# An antibody Fv on the loops of Comamonas thioredoxin

The surface this antibody covered on Comamonas thioredoxin consisted mostly of loops and had two characters. On one side, beneath VH, lay a largely hydrophobic patch of tryptophan, valine, phenylalanine, leucine and proline. On the other, mainly beneath VL, ran a stretch crowded with aspartate and glutamate.

Target sequence: MNSDQAPVGVVCLCAAWCGVCRQYAPEFEALKARFPQVRFDWVDVEDEEEVVGDVDVETFPTLLIGQGSKALFLGPLLPQIKVLERLLTSLLAGESGGTAVSEEADALWQRVCKKWQ

Starting Fv: VH: DVQLQESGPSLVKPSQTLSLTCSVTGDLIQYYIWSWIRKFPGNRLEYMGYVDMLGDTSYNPSLKSRISITRDTSKNQYYLDLNSVTTEDTATYYCANIFRGYWGQGTLVTVSA VL: DIVLTQSPATLSVTPGNSVSLSCRASQSVKNYLHWYQQKSHESPRLLIKYASRRQSGIPSRFRGRGRGTRFRLSINSVETEDFGMYFCQQKHRGQFTFGGGTKLEIK

Predicted structure:
């Protein structure tokens, strides 16, 4: 981490049984290589119940993006990786993700950060 | 404000194909998994299958040789085709997003000579 | 295949009394067990997600419990609008199945 800001993190919430998730995973990994300053994590909602908690993941992929103690985005994206790339680039530039950030999203982000410790 | 509405014939002859349409308003279908479920006389529910966010499908194995689920994102609709029907396919058919708990009103399809 | 077995098949109750409905899975579904109500001539209505999460607009007299293979839906102080069919449904590992249902009827 350089400067006085925590690194941005991106979490993909998915399920191994979902074919969309299996197709998305290699593109997500490839995107990770293009953003070495960003932490990427993949959370299977059926395998990591303690991280997901009471968050209702109704579709896939669902993305969580955060920085420091705050969530910046939680919501579904269309399964084309360019959609995530554009959102991530916008958030890194300091723009809003267009989604209201809830206490639920902040709590989920904090559980993810705890997992990373 | 999400609504699902089934449409199609209420009577189908044995050996024909049962074809239904689900029209969705209030959501874009490309974001979610969309299902077909049917209820037999006697109140038993059967999950039939779904179409996913890329248009790929997963079917109940008991129906796999006869079922096809497709979608048209430009019309915000998805479809059920059930081939080679018999009187045992008489049921009320529902379209649904079972992750969000949204269901159509259901349409009774009777298979009779 | 994951089979859901609901019991009893029919439950007769006087309004004001409390009931408990059972759903048993043939193998673990973790907490991916959901409860629906279906009244005559209506579509199924989602009551409970993830074994215990009551949905918006569902009265607090409905409570879900369980994990793994054994689940219950409780209805405290049954009201006349509660009569109808109750189904459990599971979504674990993308294999979606319904239980056979419990009919709740007036005694």
């Amino acid at each position: 981490m350089n400067s006085d800001q925590a690194p941005v993190g991106v979490v993909c919430l998915c399920a191994a049984w979902c074919g969309v998730c299996r197709q998305y995973a290699p593109e997500f990994e490839a995107l990770k290589a293009r953003f070495p300053q960003v932490r990427f994590d993949w959370v299977d909602v059926e395998d990591e119940e303690e991280v997901v908690g009471d968050v209702d993941v109704e579709t896939f992929p669902t993305l969580l993006i955060g920085q420091g103690s705050k969530a910046l985005f939680l919501g579904p994206l269309l399964p084309q990786i360019k959609v995530l790339e554009r959102l991530l680039t916008s958030l890194l530039a300091g723009e809003s993700g267009g989604t209201a950030v809830s206490e639920e999203a902040d709590a989920l982000w904090q559980r993810v950060c705890k997992k990373w410790q | 404000d999400v609504q699902l509405q089934e449409s199609g014939p209420s009577l189908v002859k044995p050996s024909q194909t049962l074809s239904l349409t689900c029209s969705v308003t209030g959501d874009l279908i490309q974001y979610y998994i969309w299902s077909w479920i049917r209820k037999f006389p006697g109140n038993r529910l059967e999950y039939m299958g779904y179409v996913d966010m890329l248009g790929d499908t997963s079917y109940n194995p008991s129906l796999k040789s006869r079922i096809s689920i497709t979608r048209d994102t430009s019309k915000n609709q998805y479809y059920l085709d059930l081939n080679s029907v018999t009187t045992e396919d008489t049921a009320t058919y529902y379209c649904a997003n079972i992750f969000r708990g949204y269901w159509g009103q259901g349409t009774l399809v009777t298979v009779s000579a | 295949d994951i089979v859901l077995t609901q019991s009893p098949a029919t439950l007769s109750v006087t309004p004001g009394n409390s009931v408990s409905l059972s759903c048993r899975a043939s193998q673990s579904v973790k907490n991916y067990l959901h409860w629906y109500q279906q009244k005559s001539h209506e579509s199924p209505r989602l009551l409970i997600k993830y074994a215990s999460r009551r949905q918006s607009g569902i009265p607090s007299r409905f409570r879900g419990r369980g994990r793994g293979t054994r689940f219950r839906l409780s209805i405290n102080s049954v009201e006349t609008e509660d009569f109808g069919m109750y189904f459990c449904q599971q979504k674990h590992r993308g294999q979606f199945t319904f239980g056979g249902g419990t009919k709740l009827e007036i005694k």

Every complex described here was modeled, and every binding outcome is a prediction rather than a measurement. Each design made one replacement in the template, meaning the best design up to that point, and was compared with it. Numbering is sequential along each chain and follows no antibody scheme. Binder residues are marked VH or VL, and unmarked residues belong to the target.

## The acidic loop and the Trp17 patch

VL Lys30Asn, in CDR-L1, had a strongly negative predicted effect. The lysine had hydrogen-bonded to the backbone of Glu46, whereas the asparagine rested against Glu49 and bonded there. Salt bridges appeared elsewhere, from VL Arg53 to Glu104 and from VL Arg93 to Glu46 and Asp47. These apparently could not make up for losing a long, positive side chain anchored to the acidic loop.

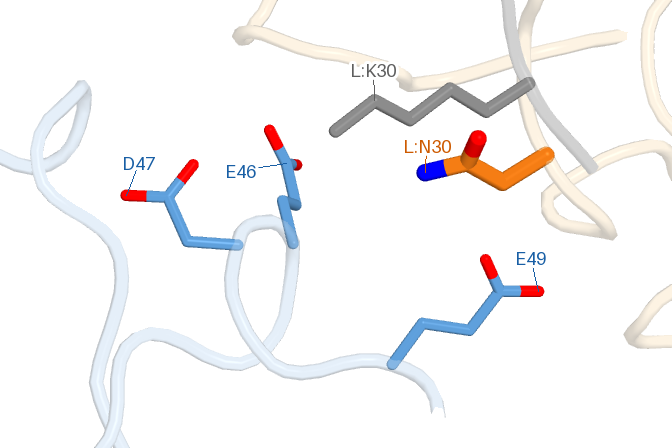
VL Lys30Asn with target Glu46, Asp47 and Glu49, showing the old side chain in gray, the new one in orange and the target's residues in blue. Each close-up shows one of several predicted models, with close polar atoms joined by dashes; the text goes by what most predictions agree on, which may be fewer bonds.

For VL Phe96Trp, in CDR-L3, the predicted effect was strongly negative too. Both rings lay against Trp17. VH Tyr50 now joined them, while VL Tyr50 stopped packing against Asp56. The larger indole may have nudged the interface out of register, although the contacts hardly explain so large a drop.

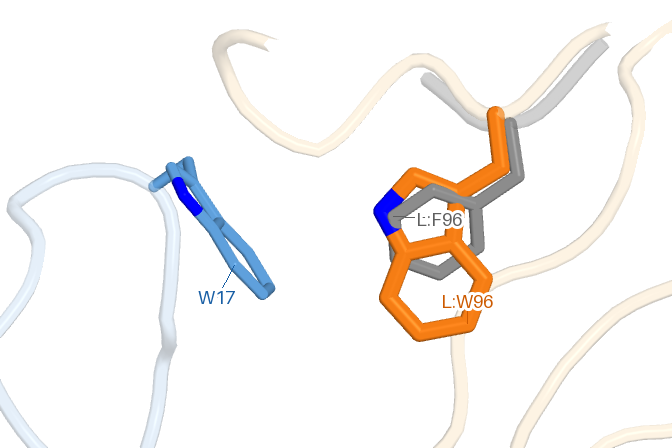
VL Phe96Trp beside target Trp17.

VH Asp52Ser, in CDR-H2, was also sharply negative in the prediction. The aspartate had sat against Val20, and with serine the Fv could not be placed reliably on the target. That modest contact does not account for the result. Perhaps the aspartate also helped to shape its own loop.

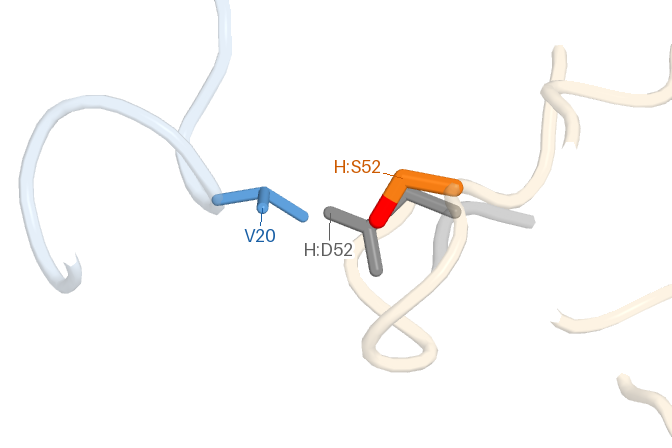
VH Asp52Ser beside target Val20.

The predicted effect of VL Tyr32Asp, in CDR-L1, was negative. Tyrosine had hydrogen-bonded to the Val45 backbone and leaned on Glu46, while aspartate put a negative charge close to that glutamate. VL Tyr50 also lost its hold on Asp56, though VH Tyr50, VL Lys30 and VL His92 gained packing. Repulsion and the missing ring were the likely costs.

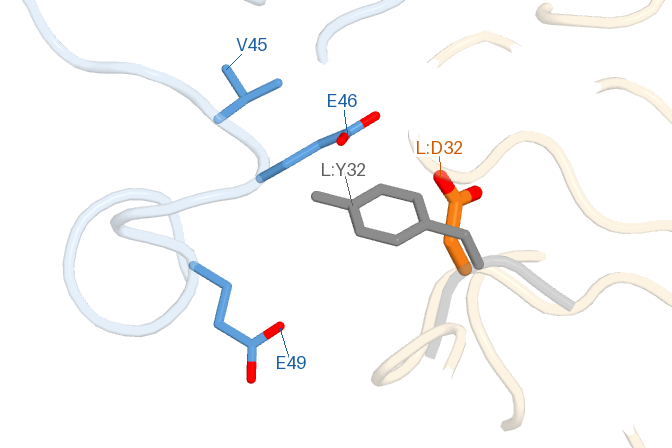
VL Tyr32Asp with target Val45, Glu46 and Glu49.

VH Phe99Lys, in CDR-H3, produced a large negative predicted effect. The phenylalanine had touched both Trp17 and Glu58, and the lysine version yielded no dependable binding pose. A positive charge might seem a natural partner for Glu58, but this position probably needed a broad, nonpolar face for the tryptophan.

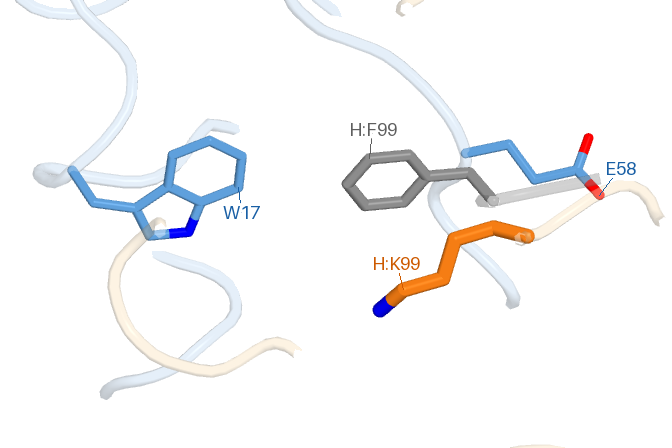
VH Phe99Lys, laid onto the template's pose, with target Trp17 and Glu58.

Back in CDR-L1, VL Lys30Ile had a heavily negative predicted effect. The model no longer settled on a convincing complex. Isoleucine cannot reproduce the lysine's side-chain hydrogen bond to the Glu46 backbone. With both a polar and a hydrophobic substitute faring badly, lysine's reach and charge looked like the important features.

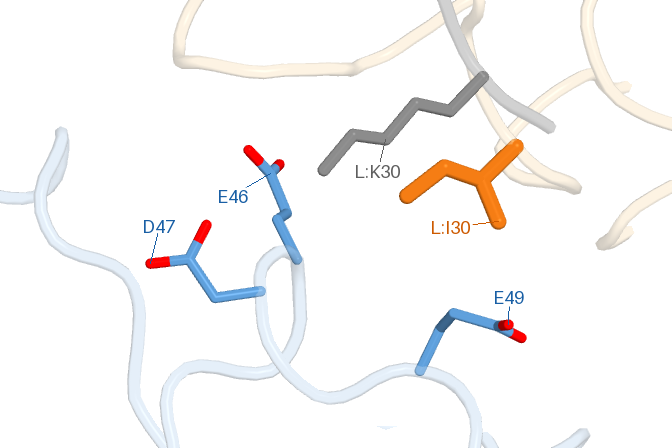
VL Lys30Ile with target Glu46, Asp47 and Glu49.

Next door, VL Asn31Lys had a positive predicted effect and became the template. The asparagine had only grazed Glu49. Lysine lay along that residue and reached the backbone of Gly53 with a hydrogen bond. The extra length plausibly put an underused position to work, with a charge suited to its acidic surroundings.

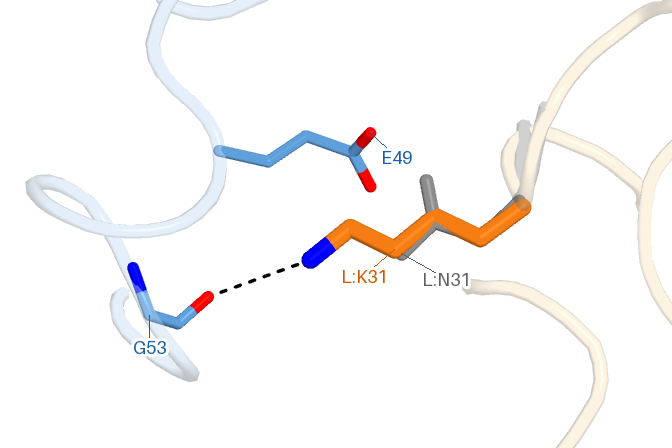
VL Asn31Lys with target Glu49 and Gly53.

With VL His92Phe, in CDR-L3, the predicted effect was positive, and this replacement was carried forward as well. Histidine had both packed against Glu46 and hydrogen-bonded to it. Phenylalanine kept only the packing. A glutamate has nonpolar carbons behind its charged tip, and covering them with a larger, more hydrophobic ring may have been worth more than the bond.

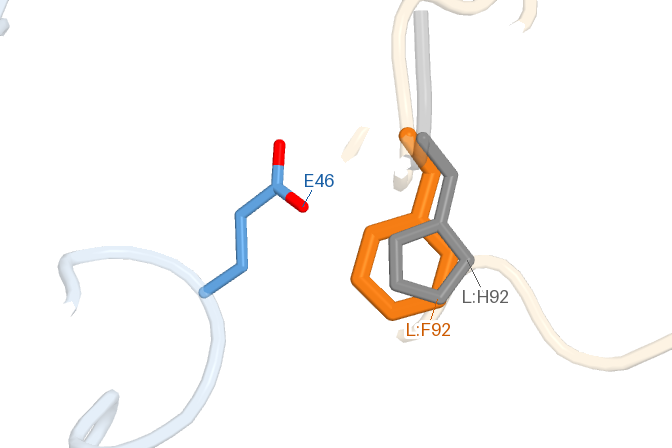
VL His92Phe beside target Glu46.

## Around Asp56, Glu58 and their neighbors

VL Tyr50Ser, in CDR-L2, was neutral in its predicted effect, so the template stayed. Tyrosine had rested on Asp56 and hydrogen-bonded to it, while serine made no lasting contact with the target. Those interactions were seemingly dispensable, possibly because the framework residue VL Lys49 already formed a salt bridge with Asp56.

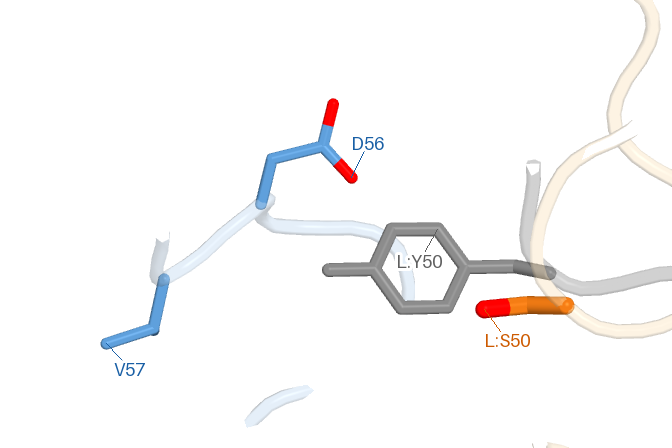
VL Tyr50Ser with target Asp56 and Val57.

On the other chain, VH Tyr50His in CDR-H2 made no appreciable predicted difference and was not kept. The tyrosine had only brushed Trp17, and the smaller histidine had no consistent target contact. In this template there was probably little to lose.

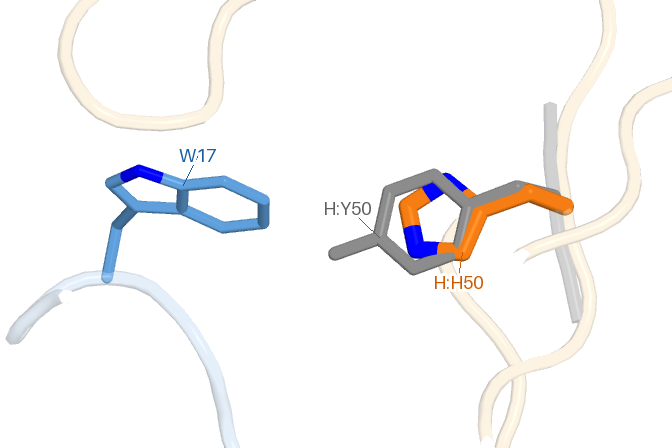
VH Tyr50His beside target Trp17.

The predicted effect of VL Tyr50Glu was negative. The tyrosine's interactions with Asp56 gave way to a glancing contact with Gly53, and VL Lys49 stopped packing against Asp56. New salt bridges linked VL Lys30 to Glu49 and VL Arg53 to Asp56, and VH Tyr50 settled against Trp17. Since serine had been tolerated here, the likely problem was an added negative charge facing an acidic loop.

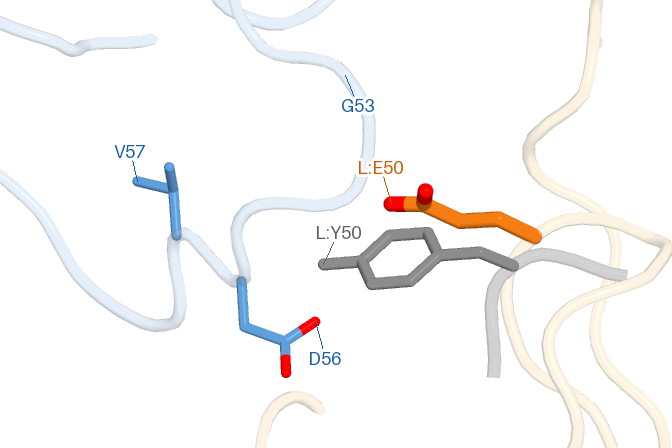
VL Tyr50Glu with target Gly53, Asp56 and Val57.

VL Phe92Gly had a strongly negative predicted effect. Where the ring had covered Glu46, glycine scarcely reached it. Alongside the histidine result, this suggested that the position rewarded bulk against the glutamate. Glycine may also have loosened the CDR-L3 backbone.

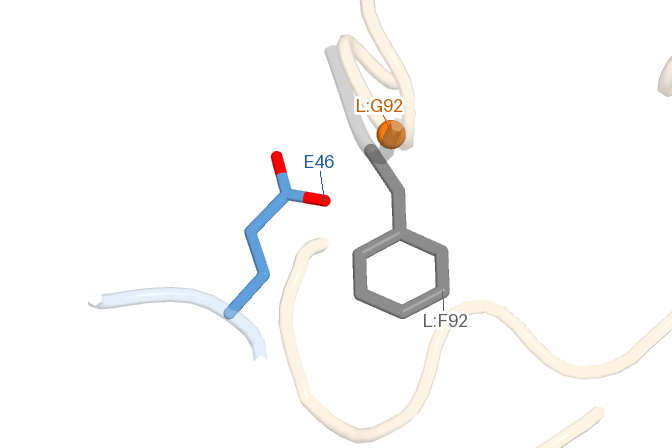
VL Phe92Gly beside target Glu46.

VH Arg100Lys, in CDR-H3, left predicted binding essentially unchanged, and arginine was retained. Lysine preserved both the packing against Glu58 and the salt bridge to it. Either long, positive side chain appeared able to do the job.

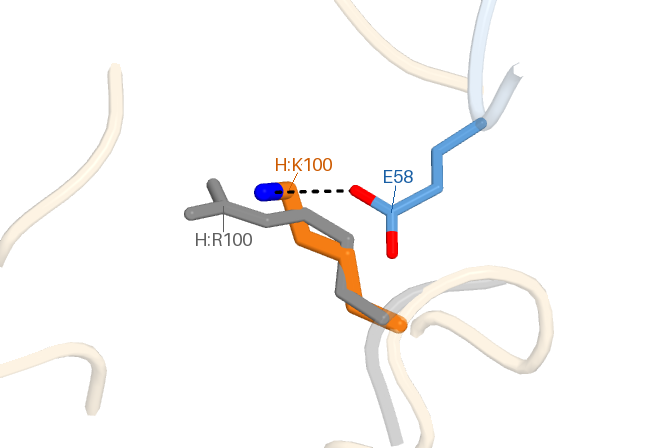
VH Arg100Lys beside target Glu58.

## The hydrophobic patch around Val20

For VH Met53Pro, in CDR-H2, the predicted effect was positive, and the design became the template. Methionine had touched Val20 and Phe60, whereas proline touched Val20 and Pro79. Its neighbor VH Asp52 gained packing against Cys18 and a hydrogen bond to the Val20 backbone. At Trp17, VH Tyr50 moved into contact and VH Ile33 moved out. Proline restricts the backbone, so it may have held the loop in a shape that fitted this patch more closely.

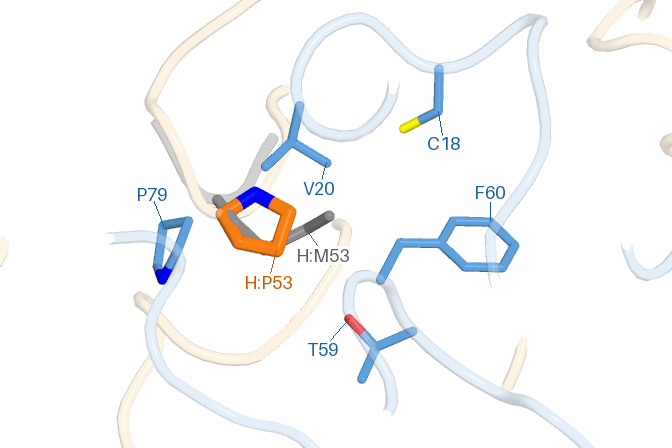
VH Met53Pro with target Cys18, Val20, Thr59, Phe60 and Pro79.

VH Ile33Phe, in CDR-H1, had a neutral predicted effect and was not adopted. Isoleucine had rested on Phe60, and the larger ring extended to Trp17, Cys18 and Thr59 as well. Meanwhile VH Asp52 lost its contact with Cys18. The phenylalanine may partly have taken over surface that was already covered.

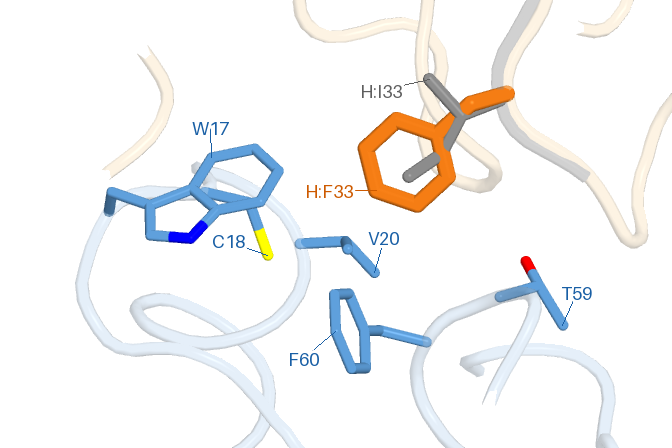
VH Ile33Phe with target Trp17, Cys18, Val20, Thr59 and Phe60.

## The hydrogen bonds and charges bordering the patch

With VL Tyr32Phe, the prediction was about level, so tyrosine stayed. Removing the hydroxyl removed the hydrogen bond to the Val45 backbone, but the ring still lay against Glu46 and Glu49, and VL Lys30 gained packing on Glu49. Set beside the aspartate result, this pointed to an uncharged ring as the useful part of the residue.

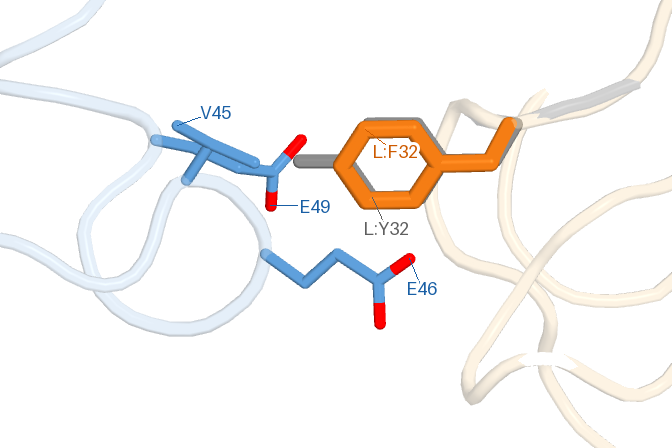
VL Tyr32Phe with target Val45, Glu46 and Glu49.

VH Asp56Leu, in CDR-H2, had no clear predicted effect and was set aside. Aspartate had touched Gly19 and hydrogen-bonded to Gln23, while leucine simply packed against both. Nonpolar contact seemed a roughly even trade for the hydrogen bond.

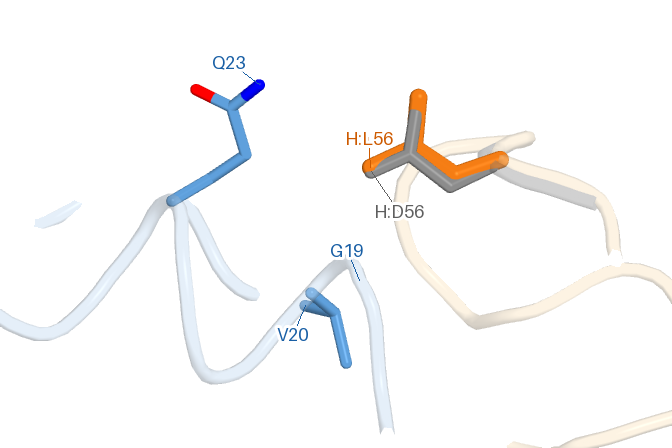
VH Asp56Leu with target Gly19, Val20 and Gln23.

The predicted effect of VL Arg93Met, in CDR-L3, was neutral, leaving the template as it was. The salt bridge to Asp47 disappeared, as did the packing of VL Lys31 on Glu49. The hydrogen bond to Glu46 survived because it came from the binder's backbone. The arginine's charge therefore seemed to contribute little here.

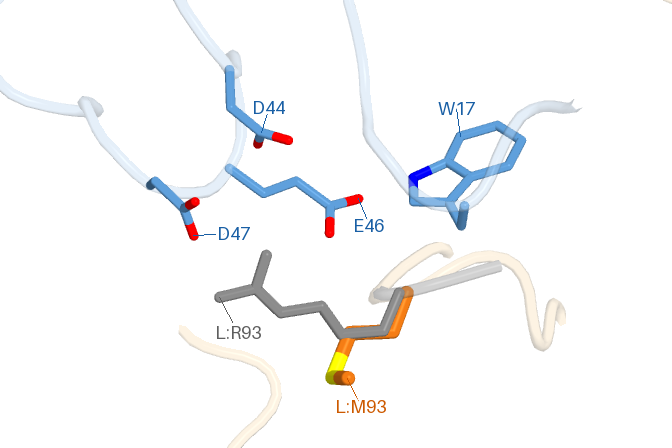
VL Arg93Met with target Trp17, Asp44, Glu46 and Asp47.

## The whole interface

The best design combined VL Asn31Lys, VL His92Phe and VH Met53Pro. Its predicted binding was far better than that of the starting Fv, and its interface was modeled with confidence.

Final Fv: VH: DVQLQESGPSLVKPSQTLSLTCSVTGDLIQYYIWSWIRKFPGNRLEYMGYVDPLGDTSYNPSLKSRISITRDTSKNQYYLDLNSVTTEDTATYYCANIFRGYWGQGTLVTVSA VL: DIVLTQSPATLSVTPGNSVSLSCRASQSVKKYLHWYQQKSHESPRLLIKYASRRQSGIPSRFRGRGRGTRFRLSINSVETEDFGMYFCQQKFRGQFTFGGGTKLEIK

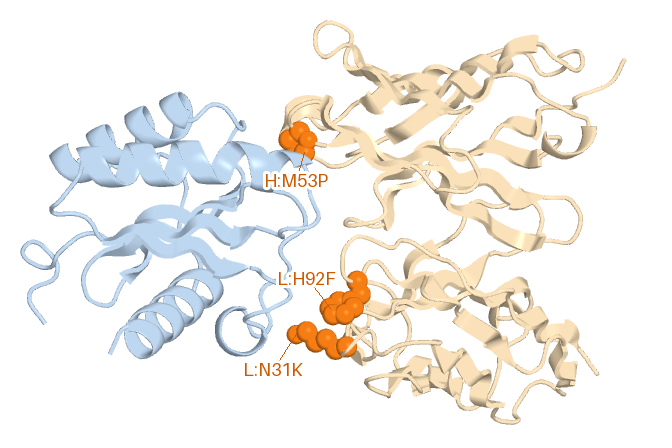
The whole final complex, with the target in pale blue, the binder in pale orange and the side chains that differ from the start as orange spheres.

## What this thioredoxin wanted from a binder

Along the acidic loop, the predictions favored long, positive side chains that could reach the target's backbone, with VL Lys30 at Glu46 and VL Lys31 at Gly53. They also favored rings lying against the glutamates: phenylalanine at VL 92, and tyrosine or phenylalanine at VL 32. Opposite Glu58, arginine and lysine served equally at VH 100.

On the hydrophobic side, the models preferred phenylalanine against Trp17 at both VH 99 and VL 96, and aspartate followed by proline at VH 52 and 53, over Val20. VH Gln30, VH Tyr31, VH Tyr32 and VH Leu54 completed this side of the interface but were never varied, so their importance remained untested.

The predictions argued against placing acidic residues at VL 32 or VL 50, replacing the lysine at VL 30, shrinking VH 52 to serine or VL 92 to glycine, and crowding Trp17 with a larger ring at VL 96 or a charge at VH 99. They left room to vary VH 33, VH 50, VH 56, VL 93 and, with an uncharged residue, VL 50. Extra contacts alone did not ensure a predicted gain, and several hydrogen bonds could be given up without a predicted loss.